# Substitutions in a minibinder against a Microbacteriaceae cupin domain-containing protein

Target sequence: MQHIGMTANALRPGEEAGYWHTHTRIEELYVVLEGRGQMGLDDDVIDVGPGSVVRVGQNVWRTWRAMPDGDGELRWLCIRAGGEALPPLPDDSSRDPERPMPW

Starting 65-residue binder: MKELEVFIIREDGETKFKVIVDGEERILTKLRDLFYAFNKAKSKGYKIFLFVEDENGKLTRIRIN

Folding the sequences together gives this model.
């Protein structure tokens, strides 16, 4: 039986994920509720704000930050689903601490 | 055919979820309760839609499942 996973997240202005990471099995939907930020998605950088919806597929490297000049926190929901079954999260995730941030 | 619809409401720094299912409306204030509602609807074969409002008031309708 598959489950829909969800987290609520917040970053203060200027805060960052701190690393790039990817998932091999799950897909994620980032729904921005408040604030302004950026996401790096492989070689692309996009701006996000309230109402932004970003689908991040399997094997896409992702990172993010709250804009340093923002008025308040960047807040978003992360909704997770695998195609068939959700794996244990540590087994599905890889990080790349050596990859530079794109900003 | 049967649907669960969720509207995200931002008020006074709080996020609330208006859930419409089977002709009834409920306001949820905890993410845990939304998680339960989503998974219960999925187990019953419902289509799940999330409605997200941008800064101009435009709604985007998103199929979750």

The site is a largely hydrophobic face of the cupin's strands, together with its N-terminal segment. In the starting design, the binder's helix lies against target Ile4, Met6, Thr7, Ala8 and Leu77, while its strands cover Leu29, Val31, Leu33, Gly51 and Val53. Binder Arg10 forms a salt bridge with target Glu34.

All structures and outcomes here are computed predictions, and no binding has been measured. Each variant is made from, and compared with, the best design so far, called the reference.

## 1. I64R

Binder Ile64, in the C-terminal loop, rests against target Ile79. With arginine there, the variant underperforms the starting design in silico by a wide margin. No reliable complex is predicted, plausibly because a charged group is a poor partner for an aliphatic surface.

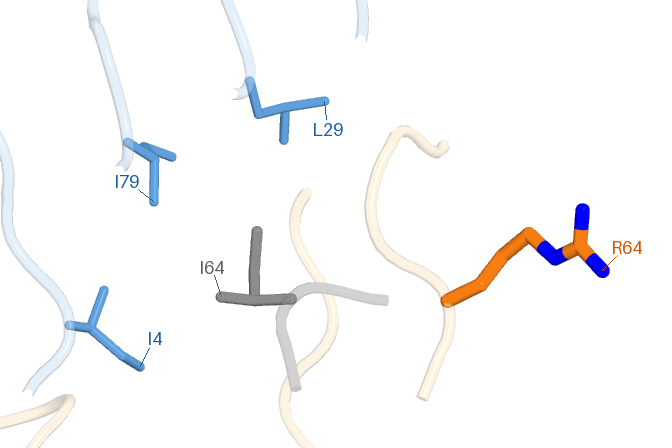
I64R overlaid on the reference pose near target Ile4, Leu29 and Ile79, with the old side chain gray, the new one orange and target residues blue. In every panel, a dashed line is a polar contact in that particular model; the text follows the consensus of the predictions, so the two can differ.

## 2. N39Y

Asn39, on the binder's helix, hydrogen-bonds to the backbone of target Ile4. Tyrosine in its place underperforms badly, and the binder's placement becomes uncertain. The ring probably cannot reproduce a bond made by a short amide close to the target's main chain.

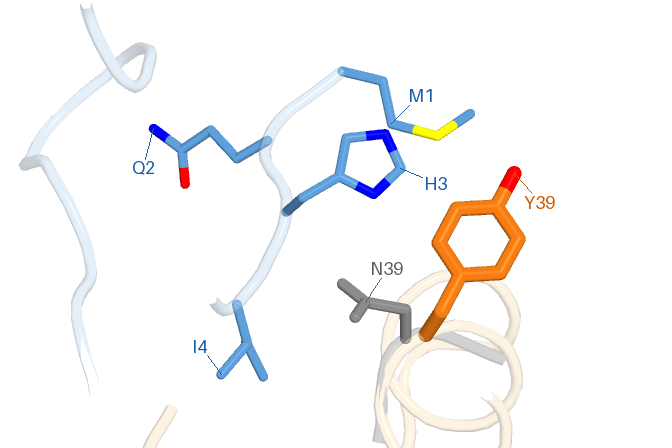
N39Y on the reference pose, beside target Met1, Gln2, His3 and Ile4.

## 3. I62K

In the binder's fifth strand, Ile62 contacts target Leu29 and Val53. The lysine variant underperforms and yields no dependable pose. A long, charged side chain may be hard to accommodate against these two nonpolar residues.

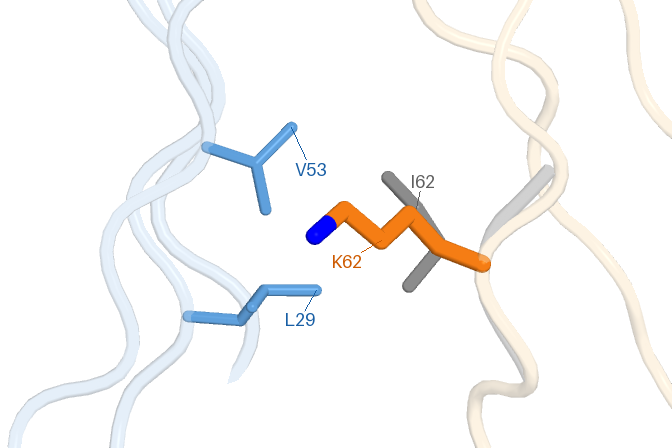
I62K on the reference pose, with target Leu29 and Val53.

## 4. V52T

Val52, in the binder's fourth strand, sits against target Val31, Gly51 and Val53. Substituting threonine makes the design underperform severely, with no trustworthy binding mode. Threonine has nearly the shape of valine, so the likely cost is a hydroxyl buried without a hydrogen-bond partner.

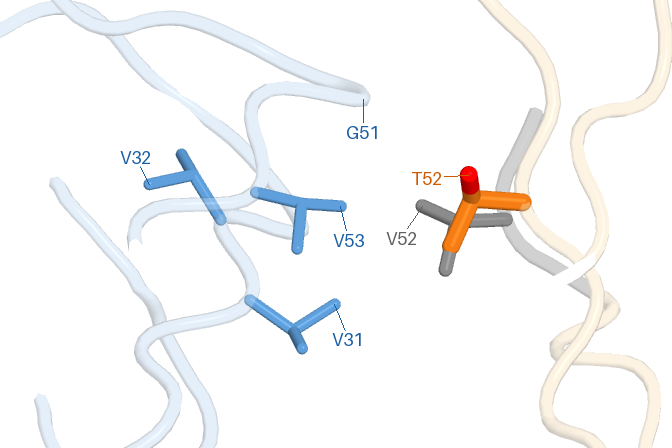
V52T on the reference pose, among target Val31, Val32, Gly51 and Val53.

## 5. I62R

Arginine now replaces binder Ile62, the neighbor of target Leu29 and Val53. This variant underperforms the reference, and its docking is unresolved. As with lysine, both bulk and charge could be responsible.

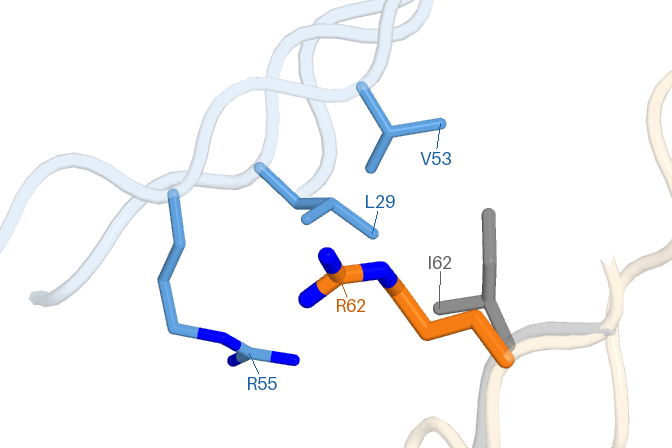
I62R on the reference pose, near target Leu29, Val53 and Arg55.

## 6. I8W

Ile8, in the binder's first strand, touches target Leu33. Tryptophan here underperforms by a large margin, leaving no credible complex. Since both residues are hydrophobic, the size or shape of the indole is the more likely problem.

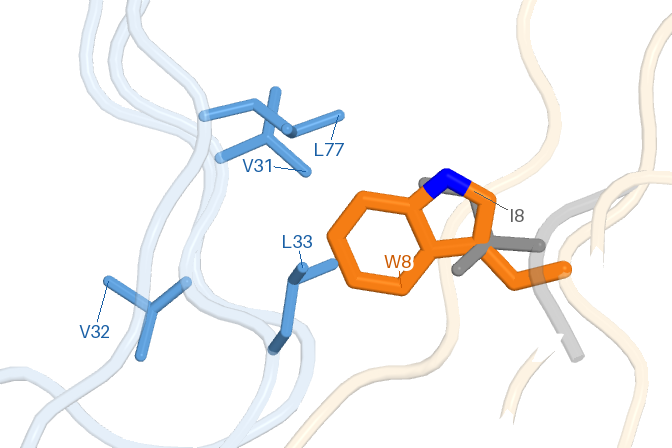
I8W on the reference pose, with target Val31, Val32, Leu33 and Leu77.

## 7. E55Q

Glu55, in a binder loop, only grazes target Pro50. The glutamine variant strongly underperforms and cannot be placed with confidence. So slight a contact does not explain the result, although the loss of negative charge may matter.

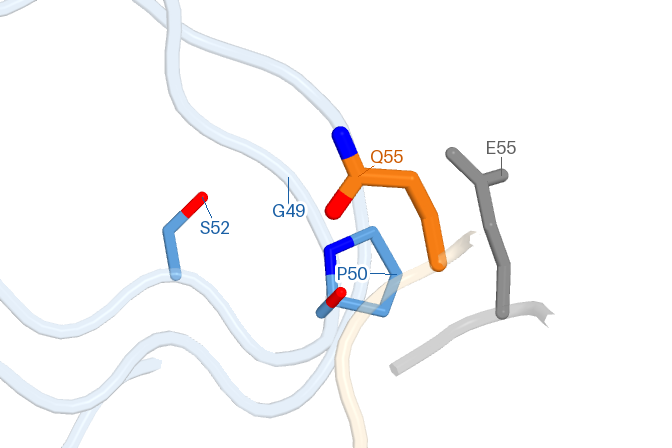
E55Q on the reference pose, near target Gly49, Pro50 and Ser52.

## 8. I62T

Binder Ile62, which meets target Leu29 and Val53, is exchanged for the smaller threonine. The design underperforms, and the predicted arrangement is unreliable. Threonine keeps isoleucine's branch next to the backbone while adding polarity, a combination that may fit this spot poorly.

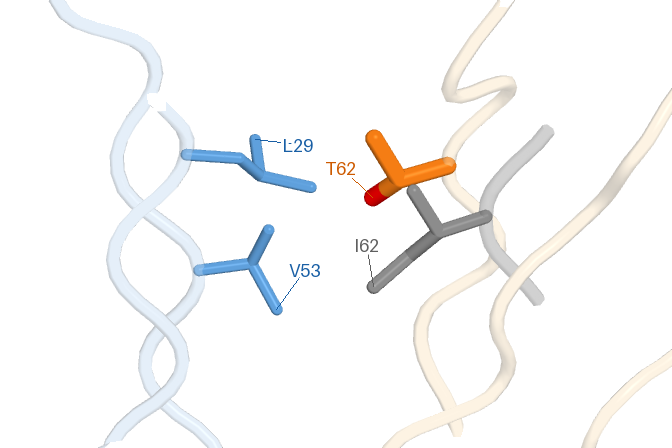
I62T, shown with target Leu29 and Val53.

## 9. K42A

Lys42, on the binder's helix, lies against target Ile4. Trimming it to alanine gives a variant that outperforms the starting design in silico by a wide margin and becomes the reference. Ala42 contacts target His3 instead. Removing a long, positively charged chain may let the target's N-terminal segment settle against the helix.

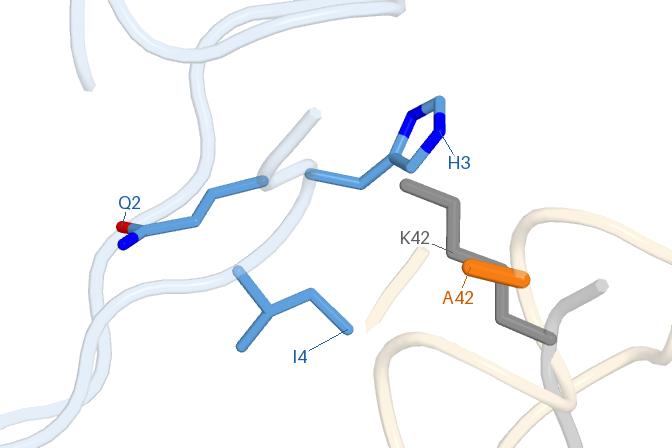
K42A, shown with target Gln2, His3 and Ile4.

## 10. E55K

In the new reference, binder Glu55 forms a salt bridge with target Arg36 and rests on Pro50. Reversing its charge with lysine causes the design to underperform. Lys55 finds no stable partner, and neighboring binder Asp54 loses its contact with target Gly51. Repulsion from Arg36 is a likely cause, and the earlier glutamine result also suggests a preference for an acid here.

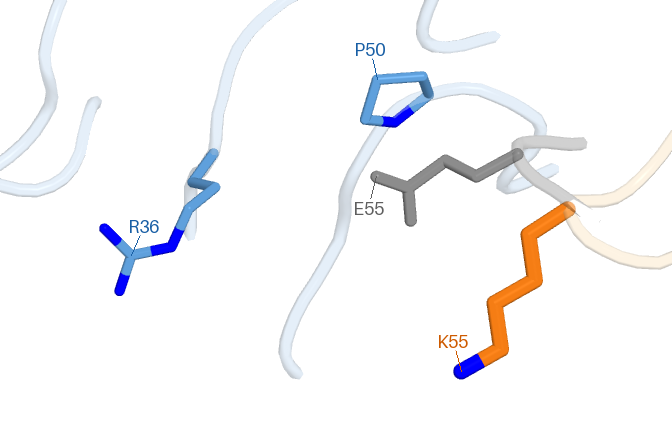
E55K, shown with target Arg36 and Pro50.

## 11. F38W

Phe38, on the binder's helix, covers target Ile4 and Met6. Enlarged to tryptophan, it makes the design underperform heavily, and no convincing pose emerges. The space between helix and target probably suits a single ring better than a fused pair.

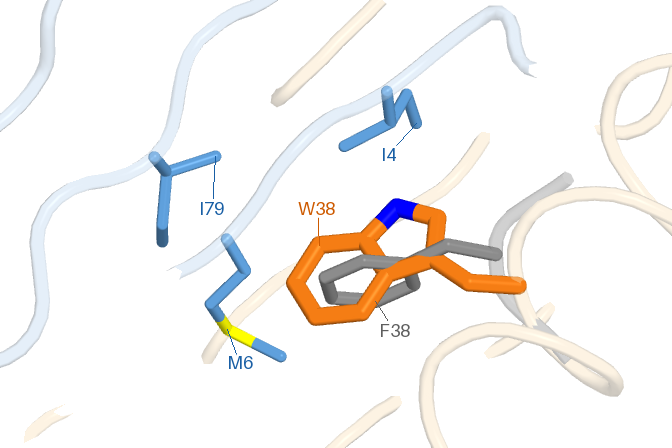
F38W, shown with target Ile4, Met6 and Ile79.

## 12. F17Y

In the reference, Phe17 of the binder's second strand contacts target Leu77. The tyrosine variant outperforms it and is carried forward along with K42A. Tyr17 only brushes Leu77, while binder Leu31 regains the contact with Leu77 that it had in the starting design. The benefit may therefore be indirect, with the hydroxyl shifting the ring and leaving room for the leucine.

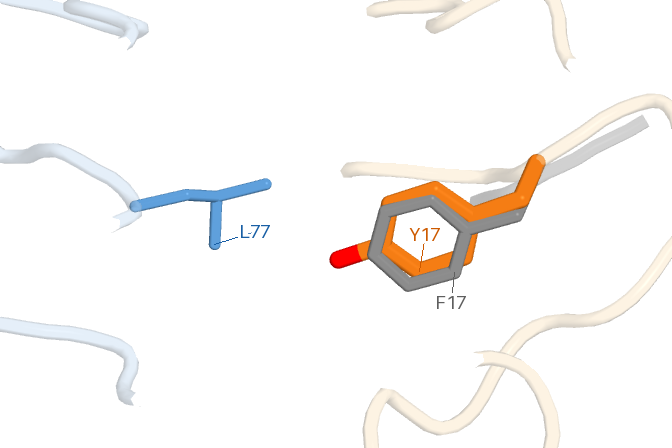
F17Y, shown with target Leu77.

## 13. I62A

Binder Ile62, still touching target Leu29 and Val53, is shortened to alanine. This design outperforms the reference and replaces it. Ala62 retains only the contact with Leu29, but binder Leu50 now reaches target Val31 and binder Thr60 reaches Val53. A small, unbranched residue seems to let the surrounding sheet fit more closely, which lysine, arginine and threonine may not allow, though they were tested in the starting background.

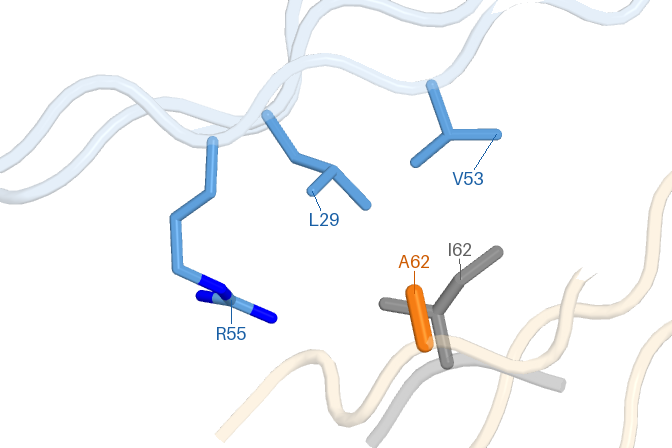
I62A, shown with target Leu29, Val53 and Arg55.

## 14. A62S

Binder Ala62, in contact with target Leu29, gains a hydroxyl by substitution with serine. The variant performs on a par with the reference, so alanine stays. Ser62 still touches Leu29, although binder Leu50 loses its contact with target Val31. Small size appears to matter more here than strict hydrophobicity.

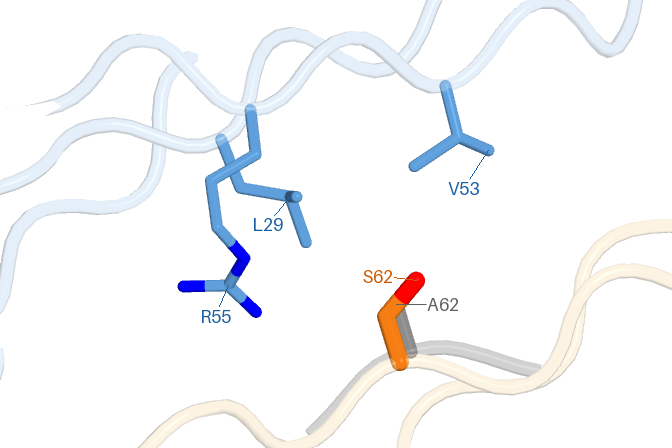
A62S, shown with target Leu29, Val53 and Arg55.

## 15. A42H

Histidine replaces binder Ala42, which lies against target His3. Performance in silico is essentially unchanged, and the reference is kept. His42 touches both His3 and Ile4, yet the added contact brings no advantage. The position evidently has some room, so lysine's drawback may have been its charge or flexibility rather than bulk alone.

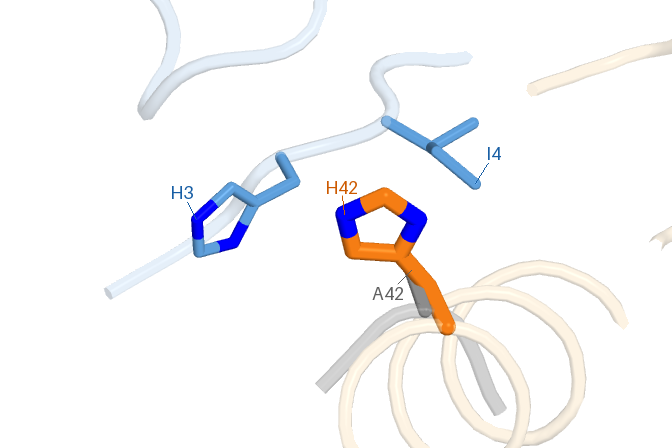
A42H, shown with target His3 and Ile4.

## 16. L50Y

Leu50, in the binder's fourth strand, meets target Val31. With tyrosine, the variant underperforms drastically and has no well-defined position on the target. A rigid ring with a polar tip probably crowds this closely fitted hydrophobic region.

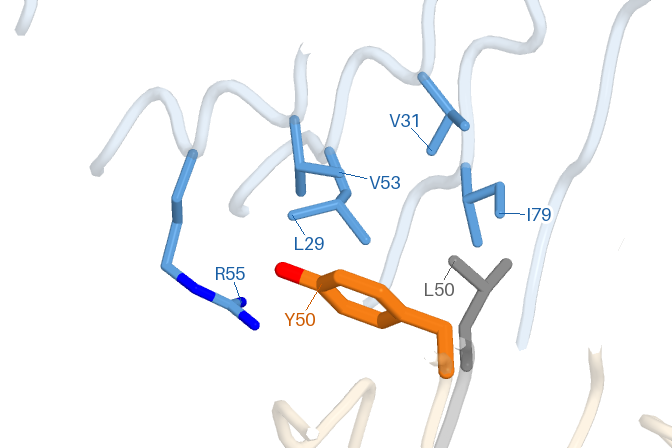
L50Y on the reference pose, among target Leu29, Val31, Val53, Arg55 and Ile79.

## Final design and preferences of the site

The best design carries K42A, F17Y and I62A. It far outperforms the starting design in silico, and its interface is predicted with confidence.

Final sequence: MKELEVFIIREDGETKYKVIVDGEERILTKLRDLFYAFNKAASKGYKIFLFVEDENGKLTRARIN

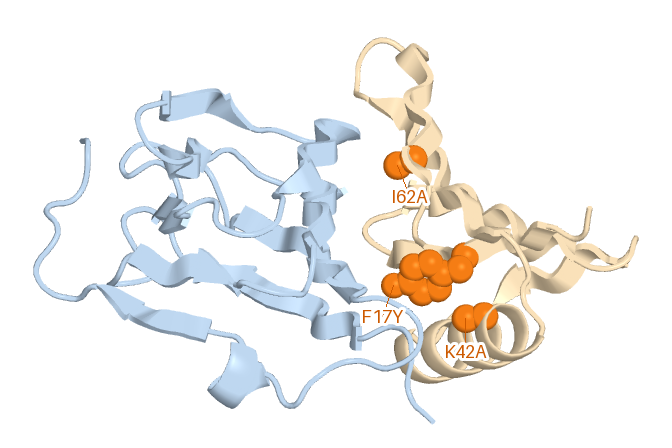
The whole final complex, with the target pale blue, the binder pale orange and the side chains that differ from the start as orange spheres.

The predictions favor closely fitted nonpolar side chains across the center of the site. On the binder's helix, Leu31, Leu34, Phe35 and Phe38 gather around target Met6, with Leu31 also reaching Leu77 and Phe38 reaching Ile4. From the sheet, Leu50 and Val52 cover target Val31 and Thr60 meets Val53, while Ile64 in the final loop contacts Ile4 and Ile79. Binder position 62, facing target Leu29, does best with alanine or serine. Position 42, beside target His3, accepts alanine or histidine, and tyrosine is preferred to phenylalanine at position 17.

Polar contacts complete the modelled interface. Binder Asn39 hydrogen-bonds to the backbone of target His3 and Ile4, and binder Arg63 makes a backbone hydrogen bond with target Arg55. Salt bridges join binder Arg10 to target Glu34 and binder Glu55 to target Arg36. Of these binder residues, only Asn39 and Glu55 were varied, and the predictions favor keeping both.

They disfavor larger aromatic residues at binder positions 8, 38, 39 and 50, threonine at 52 or 62, and loss of the acid at 55. They also disfavor lysine at 42, 55 or 62 and arginine at 62 or 64.